Student: The target is the Holliday junction resolvase RusA-like endonuclease from Phyllobacteriaceae.

Target sequence: MTTVRIDLPFPPSVHGLYRGGRWRGDISPEYKAWRDHAGLMLNRQSAPSFDGPVRAFIRFVPPDNRKRDGDNYVKAIFDLLVSHGVIKADDRSILVSHYVEWETDGPPCTVVIQPADDDTWQPIGDAITRVMAAIPMPQRKSA

Starting nanobody, numbered sequentially: EVQLVESGGGLVQAGGSLRLSCVASGIISRYSFLAWYRQPPGNERDWVATIYGGDTLYADSVKGRFTVSRDNAKNTLYLQMNSLEPEDTATYYCWDLYRDIWGQGTLVTVSS

Predicted complex (target, then binder):
Amino acid sequence: MTTVRIDLPFPPSVHGLYRGGRWRGDISPEYKAWRDHAGLMLNRQSAPSFDGPVRAFIRFVPPDNRKRDGDNYVKAIFDLLVSHGVIKADDRSILVSHYVEWETDGPPCTVVIQPADDDTWQPIGDAITRVMAAIPMPQRKSA
Amino acid sequence: EVQLVESGGGLVQAGGSLRLSCVASGIISRYSFLAWYRQPPGNERDWVATIYGGDTLYADSVKGRFTVSRDNAKNTLYLQMNSLEPEDTATYYCWDLYRDIWGQGTLVTVSS
Repeated sequence: MTTVRIDLPFPPSVHGLYRGGRWRGDISPEYKAWRDHAGLMLNRQSAPSFDGPVRAFIRFVPPDNRKRDGDNYVKAIFDLLVSHGVIKADDRSILVSHYVEWETDGPPCTVVIQPADDDTWQPIGDAITRVMAAIPMPQRKSA
Repeated sequence: EVQLVESGGGLVQAGGSLRLSCVASGIISRYSFLAWYRQPPGNERDWVATIYGGDTLYADSVKGRFTVSRDNAKNTLYLQMNSLEPEDTATYYCWDLYRDIWGQGTLVTVSS
């Protein structure tokens, strides 16, 4: 399975997905509208199904300079991918990692999905390992 | 800062037509997700129609009677409403999901 790129409309914030409280489970009209159109876009892009664990990159282009917490915008995306069968689930057994970045120009929401074992992740893993190895554990000076 | 201003509301007889406009004070991105909502007197705000790119979706109650469109050169969203019914009486709002901004609304009253 190769790298897949999916373009979506800019999603609603996690705070705007439900009305009447989380317990009732009613989705907001705003989230429903986004989900329906994003689903059409997924279908037109012929998004494949991944059989196993994945890693995801998400790039946002915001409409303005207002402060935004990227974690607030990923839930709608991952729920959409699961509901359309692009990925099996969004728990850690399937969605091993995700990376969010903000850009200044381009499509409002770009999602890149790869198998978790794709070789393109090796340089990132190596960099993390080097950082972890370079941070010594604190040692007490009593001895 | 971008603001949305609706216009074109008014009193119209059942069976009539009306065209609403929503003008943005700045450039509407081609990536803007634009919608019309309406709030009947004493009721919750209901979804009417959305437009994103070349795709449009409509509430079942307005399919075949209402048409949403946009003119990017004029930064304007339109709602053409035909075959109006008294049940279409509401304050109509435009919404830009990308910017998460709402207009102030325009009142449509359909008399029997």

Tutor: All structures and binding effects here are computed rather than measured.

Student: Does D55E+L97N weaken or strengthen the association with the target?

Tutor: It is predicted to do neither. In CDR2, Glu55 keeps aspartate's salt bridge to target Arg44 and adds packing against it. In CDR3, Asn97 trades leucine's contact with target Trp34 for a hydrogen bond to the Phe10 backbone. Binder Thr50 loses its hydrogen bond to target His37, and binder Tyr52 leaves Pro9, so gains and losses may cancel. The starting design remains the reference.

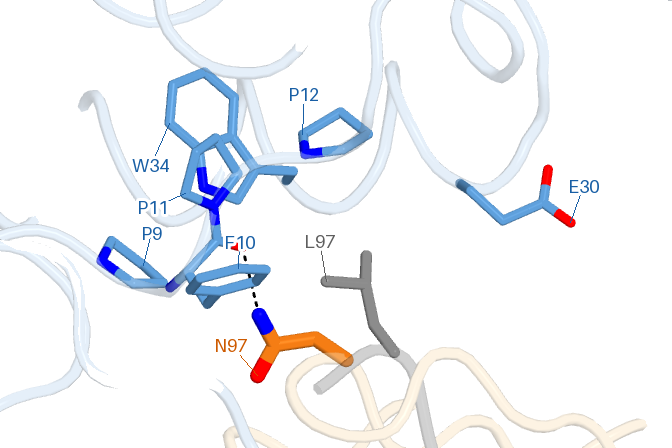
L97N near target Phe10 and Trp34, with the old side chain gray, the new one orange and target residues blue. Only one of the repeated predictions is pictured each time, with dashes for its possible hydrogen bonds; only those that persist from model to model count as bonds in the text.

Student: Does binding get worse or better with Y31M+R99K?

Tutor: Much worse, the predictions say. In the reference, CDR1's Tyr31 rests on the target's Gly106–Pro108 loop, and the backbone of CDR3's Arg99 hydrogen-bonds to target Arg66. The candidate has no reliable bound position, so new contacts cannot be read. Aromatic rings pair well with prolines, making Tyr31 a suspect, but both mutations could contribute.

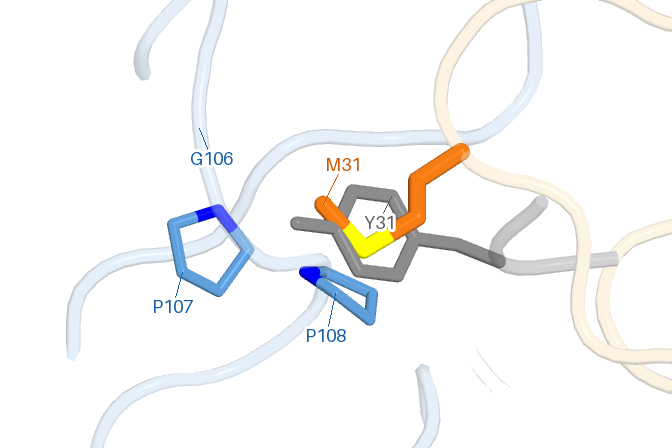
Y31M beside target Gly106, Pro107 and Pro108.

Student: Say we make L97N alone. Gain, loss, or no real change?

Tutor: No real predicted change. Leucine's packing on target Trp34 gives way to glancing contacts with Pro9, Phe10 and Trp34, and binder Tyr52 again leaves Pro9. The leucine seems dispensable, but the reference stays.

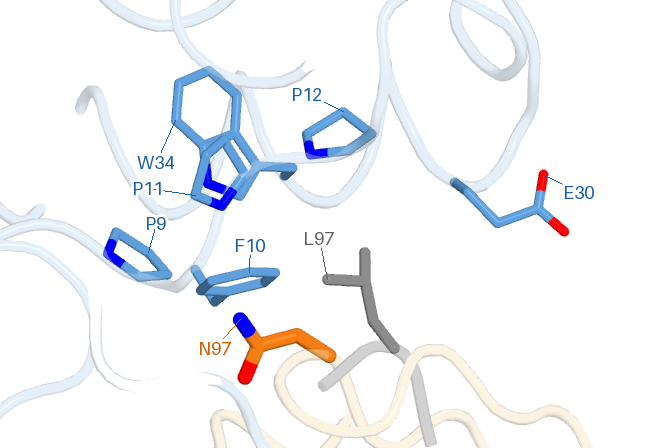
L97N near target Pro9, Phe10 and Trp34.

Student: What is the effect of F33L+L97N?

Tutor: Positive, and strongly so in the model. CDR1's Phe33 touched target Pro9, Ala33, Trp34 and His37; leucine keeps only Pro9 and His37. Asn97 hydrogen-bonds to the target's Phe10 backbone, framework Trp47 gains target Ala33, and binder Asp55 packs against Arg44. Since L97N alone was neutral, F33L makes the difference, at least alongside Asn97. Perhaps the smaller side chain lets its neighbors settle against the target's helical surface. This becomes the reference.

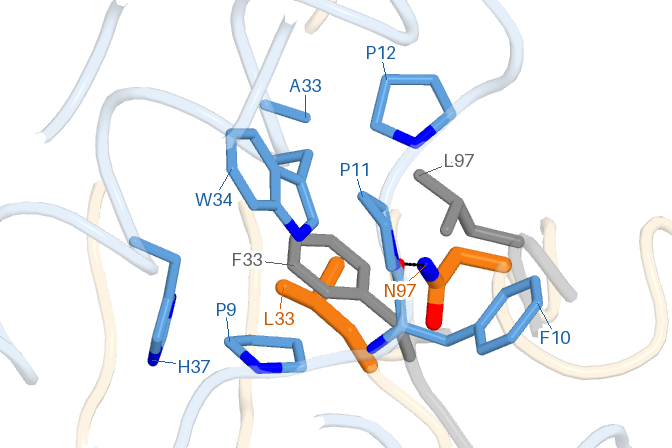
F33L+L97N near target Pro9, Phe10, Trp34 and His37.

Student: Is it correct that Y31Q+T50A outperforms the reference?

Tutor: No, it is predicted to underperform badly. Gln31 reaches only Pro108 of the three target loop residues that tyrosine covered. In CDR2, Ala50 still touches target His37 but has no hydroxyl to hydrogen-bond with it, and loses target Ala33. Either loss could matter.

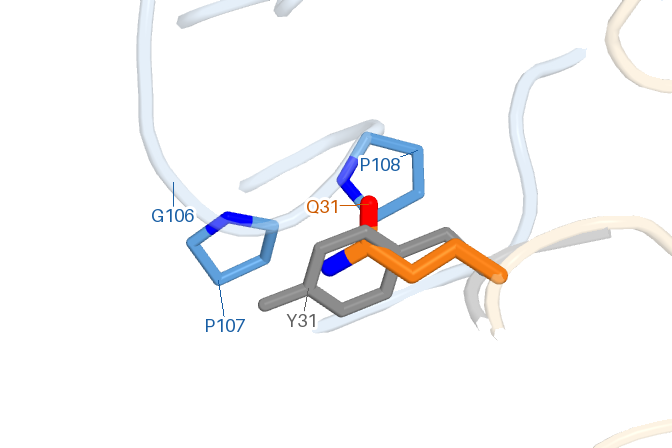
Y31Q beside the target's Gly106–Pro108 loop.

Student: How does D55S change affinity?

Tutor: It probably lowers it sharply. Asp55 packed on target Leu40 and Arg44 and formed a salt bridge with the arginine. Short, uncharged serine offers just a hydrogen bond to Arg44, apparently a poor replacement for charge and packing together.

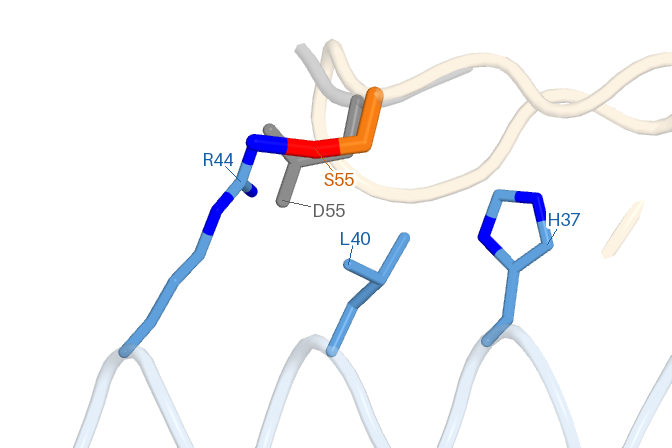
D55S near target Leu40 and Arg44.

Student: Does R99T weaken or strengthen the association?

Tutor: Neither, by prediction. Arg99 only grazes target Pro63 and Arg66 in this reference, and threonine grazes Pro63. There seems little to lose, and the arginine stays.

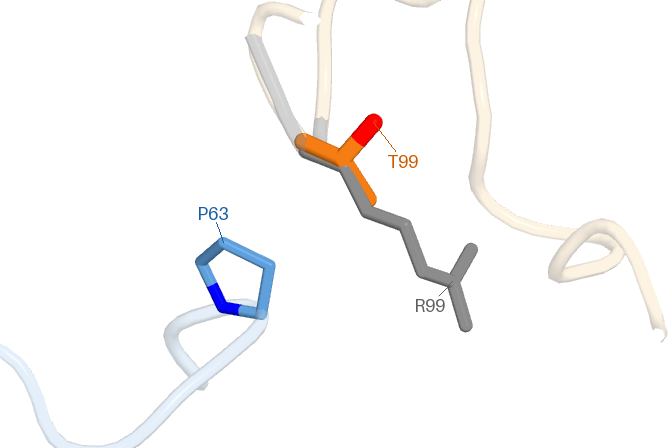
R99T near target Pro63.

Student: Is binding worse or better with Y31T+L57I?

Tutor: Far worse, most likely. Thr31 retains only target Pro108. In CDR2, Ile57 keeps target His37 and Leu40 but loses leucine's contact with Asp36. Binder Thr50 also loses its hydrogen bond to His37, while binder Arg99 gains packing on Pro63. Shrinking Tyr31 again accompanies a large drop, though isoleucine may share the blame.

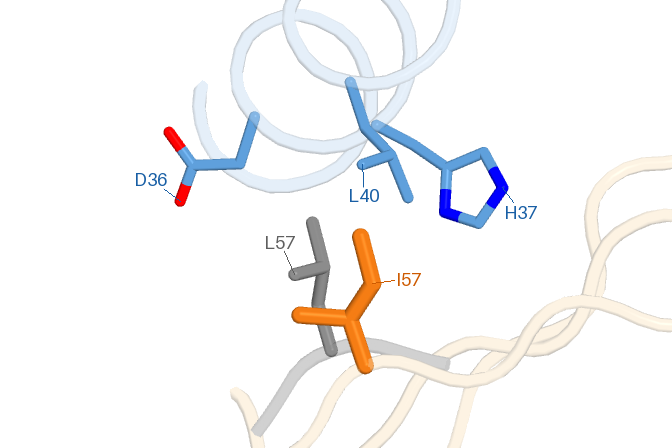
L57I near target Asp36, His37 and Leu40.

Student: Suppose we make L57I+R99P. Gain, loss, or no real change?

Tutor: A predicted loss. Ile57 holds only target Leu40, giving up Asp36 and His37, while Pro99 packs on target Pro63, which arginine merely brushed. Isoleucine branches nearer the backbone and may fit this helix less well than leucine, but proline could also constrain CDR3.

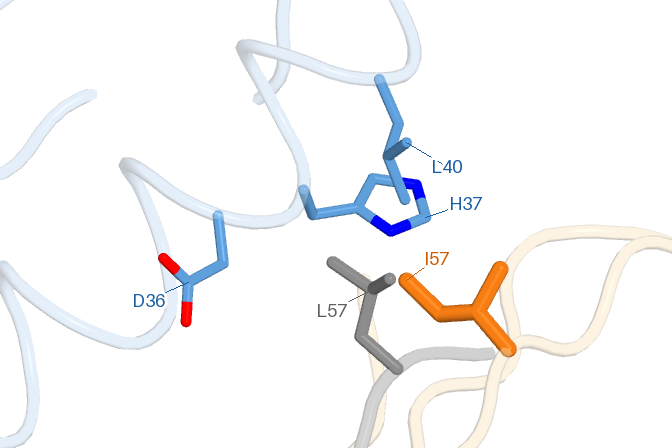
L57I beside the target helix bearing Asp36, His37 and Leu40.

Student: What does L33M+L57Y do to binding?

Tutor: Negative, as modelled. Met33 keeps target His37 but loses Pro9. Tyr57 keeps target Leu40 and hydrogen-bonds to Arg44, but loses Asp36 and His37. The binder shifts: its Tyr37 leaves target Pro29 for Ala33, its Trp95 replaces Trp47 against Ala33, and its Asp100 approaches the like-charged Glu30. That repulsion may add to the cost of the lost packing.

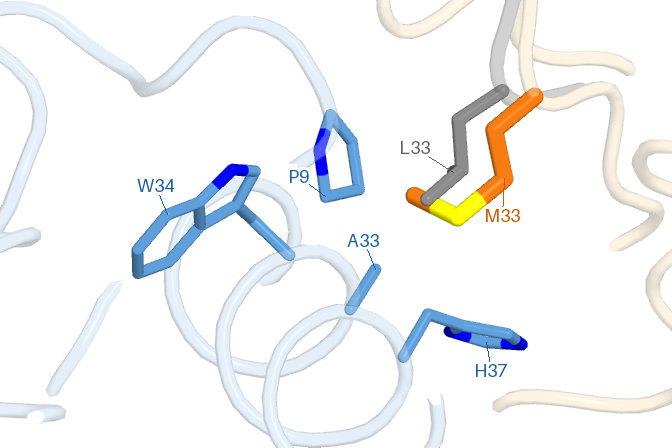
L33M near target Pro9 and His37.

Student: Would L33V+T50V outperform the reference?

Tutor: No, it falls far short in the predictions. Val33 loses target Pro9. Val50 resembles threonine in shape but cannot hydrogen-bond to target His37, and also loses Ala33. The binder shifts again, with its Tyr37 leaving Pro29 and its Trp47 leaving Ala33. New contacts, including a salt bridge from binder Asp46 to target Lys32, apparently fail to compensate.

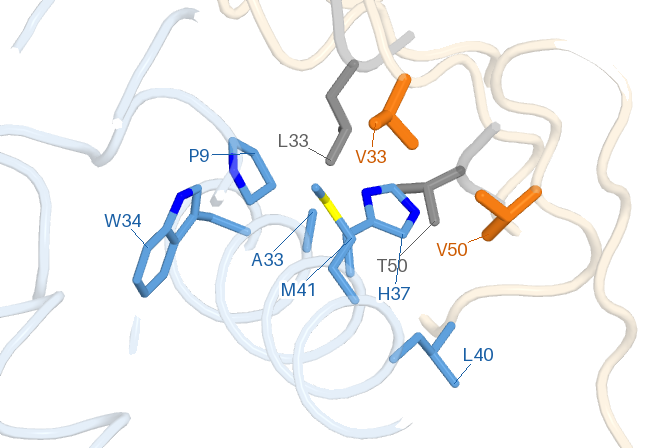
L33V+T50V near target Pro9, Ala33 and His37.

Student: How does L33F+R99K change affinity?

Tutor: It is expected to lower it greatly. Phe33 adds target Met41 to leucine's Pro9 and His37, but binder Tyr52 loses Pro9. Lys99 skims target Pro63 and Arg66 just as arginine did. Lysine is not tested alone, but the result fits the idea that phenylalanine crowds this spot.

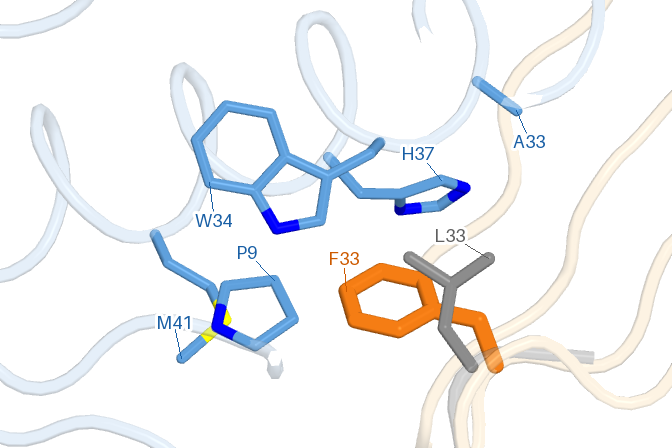
L33F near target Pro9, His37 and Met41.

Student: Does D55E alone weaken or strengthen the association?

Tutor: It is predicted to strengthen it. Glutamate keeps the salt bridge to target Arg44 and the packing on Leu40 and Arg44, and with its extra carbon also reaches Met41. Binder Leu33 gains target Trp34, and framework Glu44 gains target Arg19. The same mutation brought no gain in the first candidate, which had Phe33, so its benefit seems to depend on context. This becomes the reference.

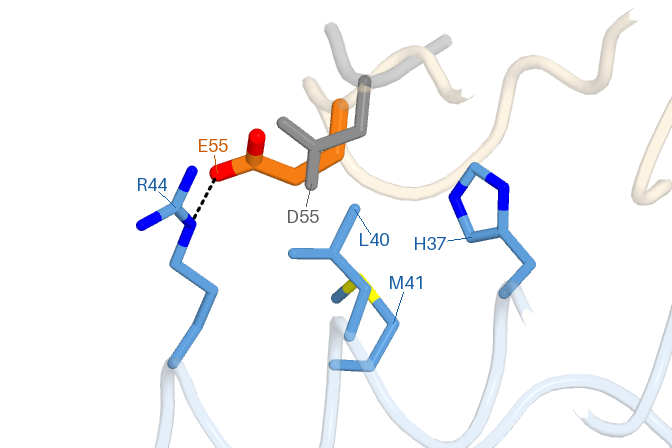
D55E near target Leu40, Met41 and Arg44.

Student: Does binding get worse or better with Y52F?

Tutor: Much worse, most likely. CDR2's Tyr52 packed on target Leu8, Pro9, His37 and Met41, and its backbone hydrogen-bonded to His37. Phenylalanine loses Leu8 and that bond, while binder Leu33 loses Trp34 and Glu55 loses Met41. The lost bond did not involve the hydroxyl, so that group may act indirectly, by positioning the ring and loop.

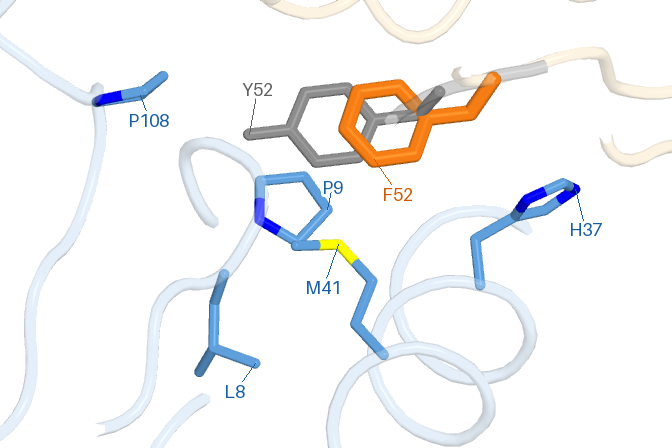
Y52F near target Leu8, Pro9, His37 and Met41.

Student: Say we put in R99Y. Gain, loss, or no real change?

Tutor: No real change is predicted. Tyrosine packs on target Pro63, which arginine scarcely met, but the extra contact seems worth little. The reference keeps Arg99.

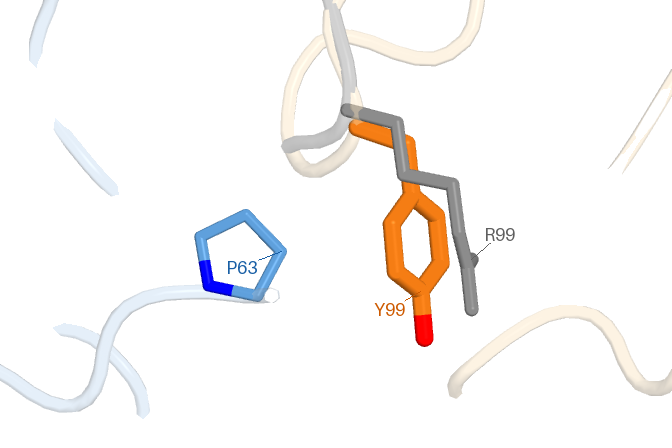
R99Y near target Pro63.

Student: And the effect of Y98S?

Tutor: Negative, with a large predicted drop. CDR3's Tyr98 packs among target Phe10, Val61, Pro62, Pro63 and Pro108, and hydrogen-bonds to the backbones of Val61 and Pro62. With serine, no convincing bound arrangement emerges. Serine keeps a hydroxyl but lacks the reach and hydrophobic ring, suggesting that tyrosine anchors the binder here.

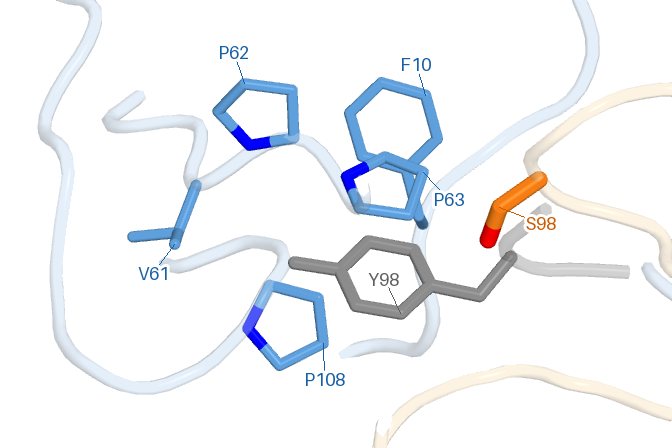
Y98S near target Phe10, Val61, Pro62, Pro63 and Pro108.

Student: Is it correct that W95H outperforms the reference?

Tutor: Yes, in the model it does. CDR3's Trp95 packed on target Glu30, which the smaller histidine only brushes. The framework gains contacts: Tyr37 with target Glu30, Trp47 with Lys32, and Asp46 through a salt bridge to Arg19. Binder Tyr37 and Asn97 lose their hydrogen bonds to the target backbone. Removing bulk may let the framework fit better, though the contacts alone do not settle why this trade pays. It becomes the reference.

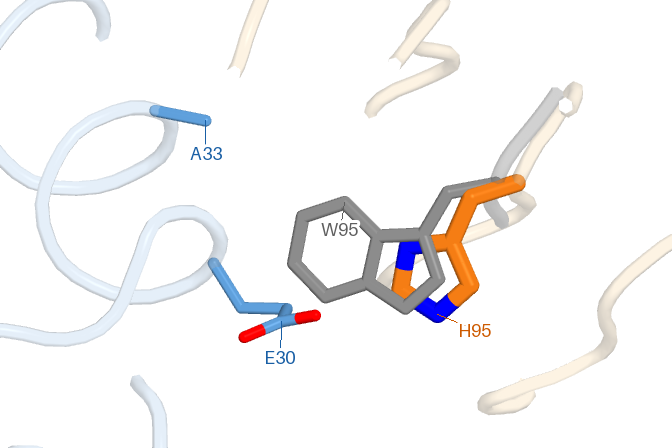
W95H near target Glu30 and Ala33.

Student: How does G53L change affinity?

Tutor: It probably leaves it unchanged. CDR2's Gly53 lightly touched target Met41, and leucine finds no lasting contact. Binder Tyr52 loses its backbone hydrogen bond and Glu55 some packing; the contacts do not explain why this costs so little. Glycine stays.

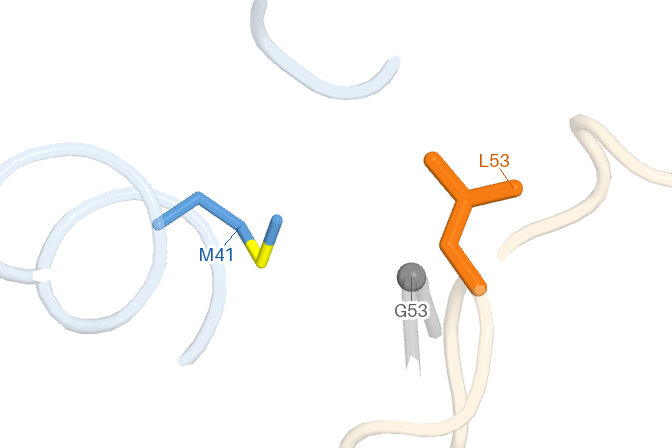
G53L near target Met41.

Student: Which design is best overall?

Tutor: The one carrying F33L+D55E+W95H+L97N, which has a confidently modelled interface and is predicted to bind far better than the start.

Final sequence: EVQLVESGGGLVQAGGSLRLSCVASGIISRYSLLAWYRQPPGNERDWVATIYGGETLYADSVKGRFTVSRDNAKNTLYLQMNSLEPEDTATYYCHDNYRDIWGQGTLVTVSS

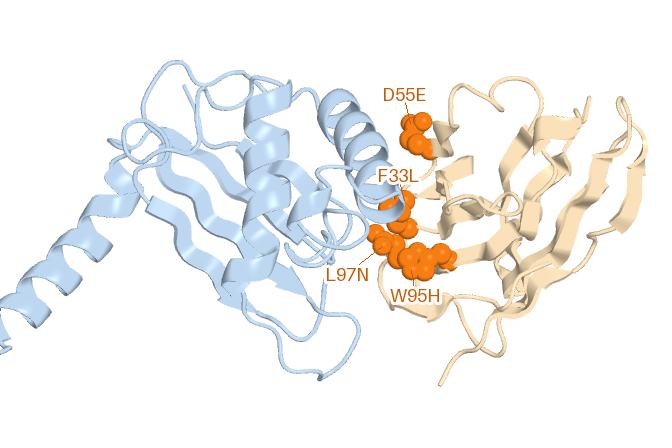
The final complex, with the target pale blue, the binder pale orange and side chains that differ from the start as orange spheres.

Student: What does this target want from a binder?

Tutor: The predictions favor tyrosines at binder positions 98, in the target's proline-rich patch around Val61, and 52, against Pro9, His37 and Met41. Tyr31 on the Gly106–Pro108 loop also looks valuable, though it was only replaced in paired mutations.

Along the target's helical surface, they favor a medium-sized leucine at binder position 33 and an acid at 55 facing Arg44, with glutamate best once Leu33 and Asn97 are present. Paired mutations also support Thr50, hydrogen-bonding to target His37, and Leu57 beside it. Histidine beats tryptophan at 95, leaving framework Tyr37 and Trp47 packed on the target's Pro29–Ala33 stretch, and framework Glu44 and Asp46 paired with target Arg19.

Binder positions 53, 97 and 99 tolerate the single mutations tried. The predictions argue against replacing the three key tyrosines, losing the charge at 55, or restoring large rings at 33 and 95, where more direct contact does not mean better predicted binding.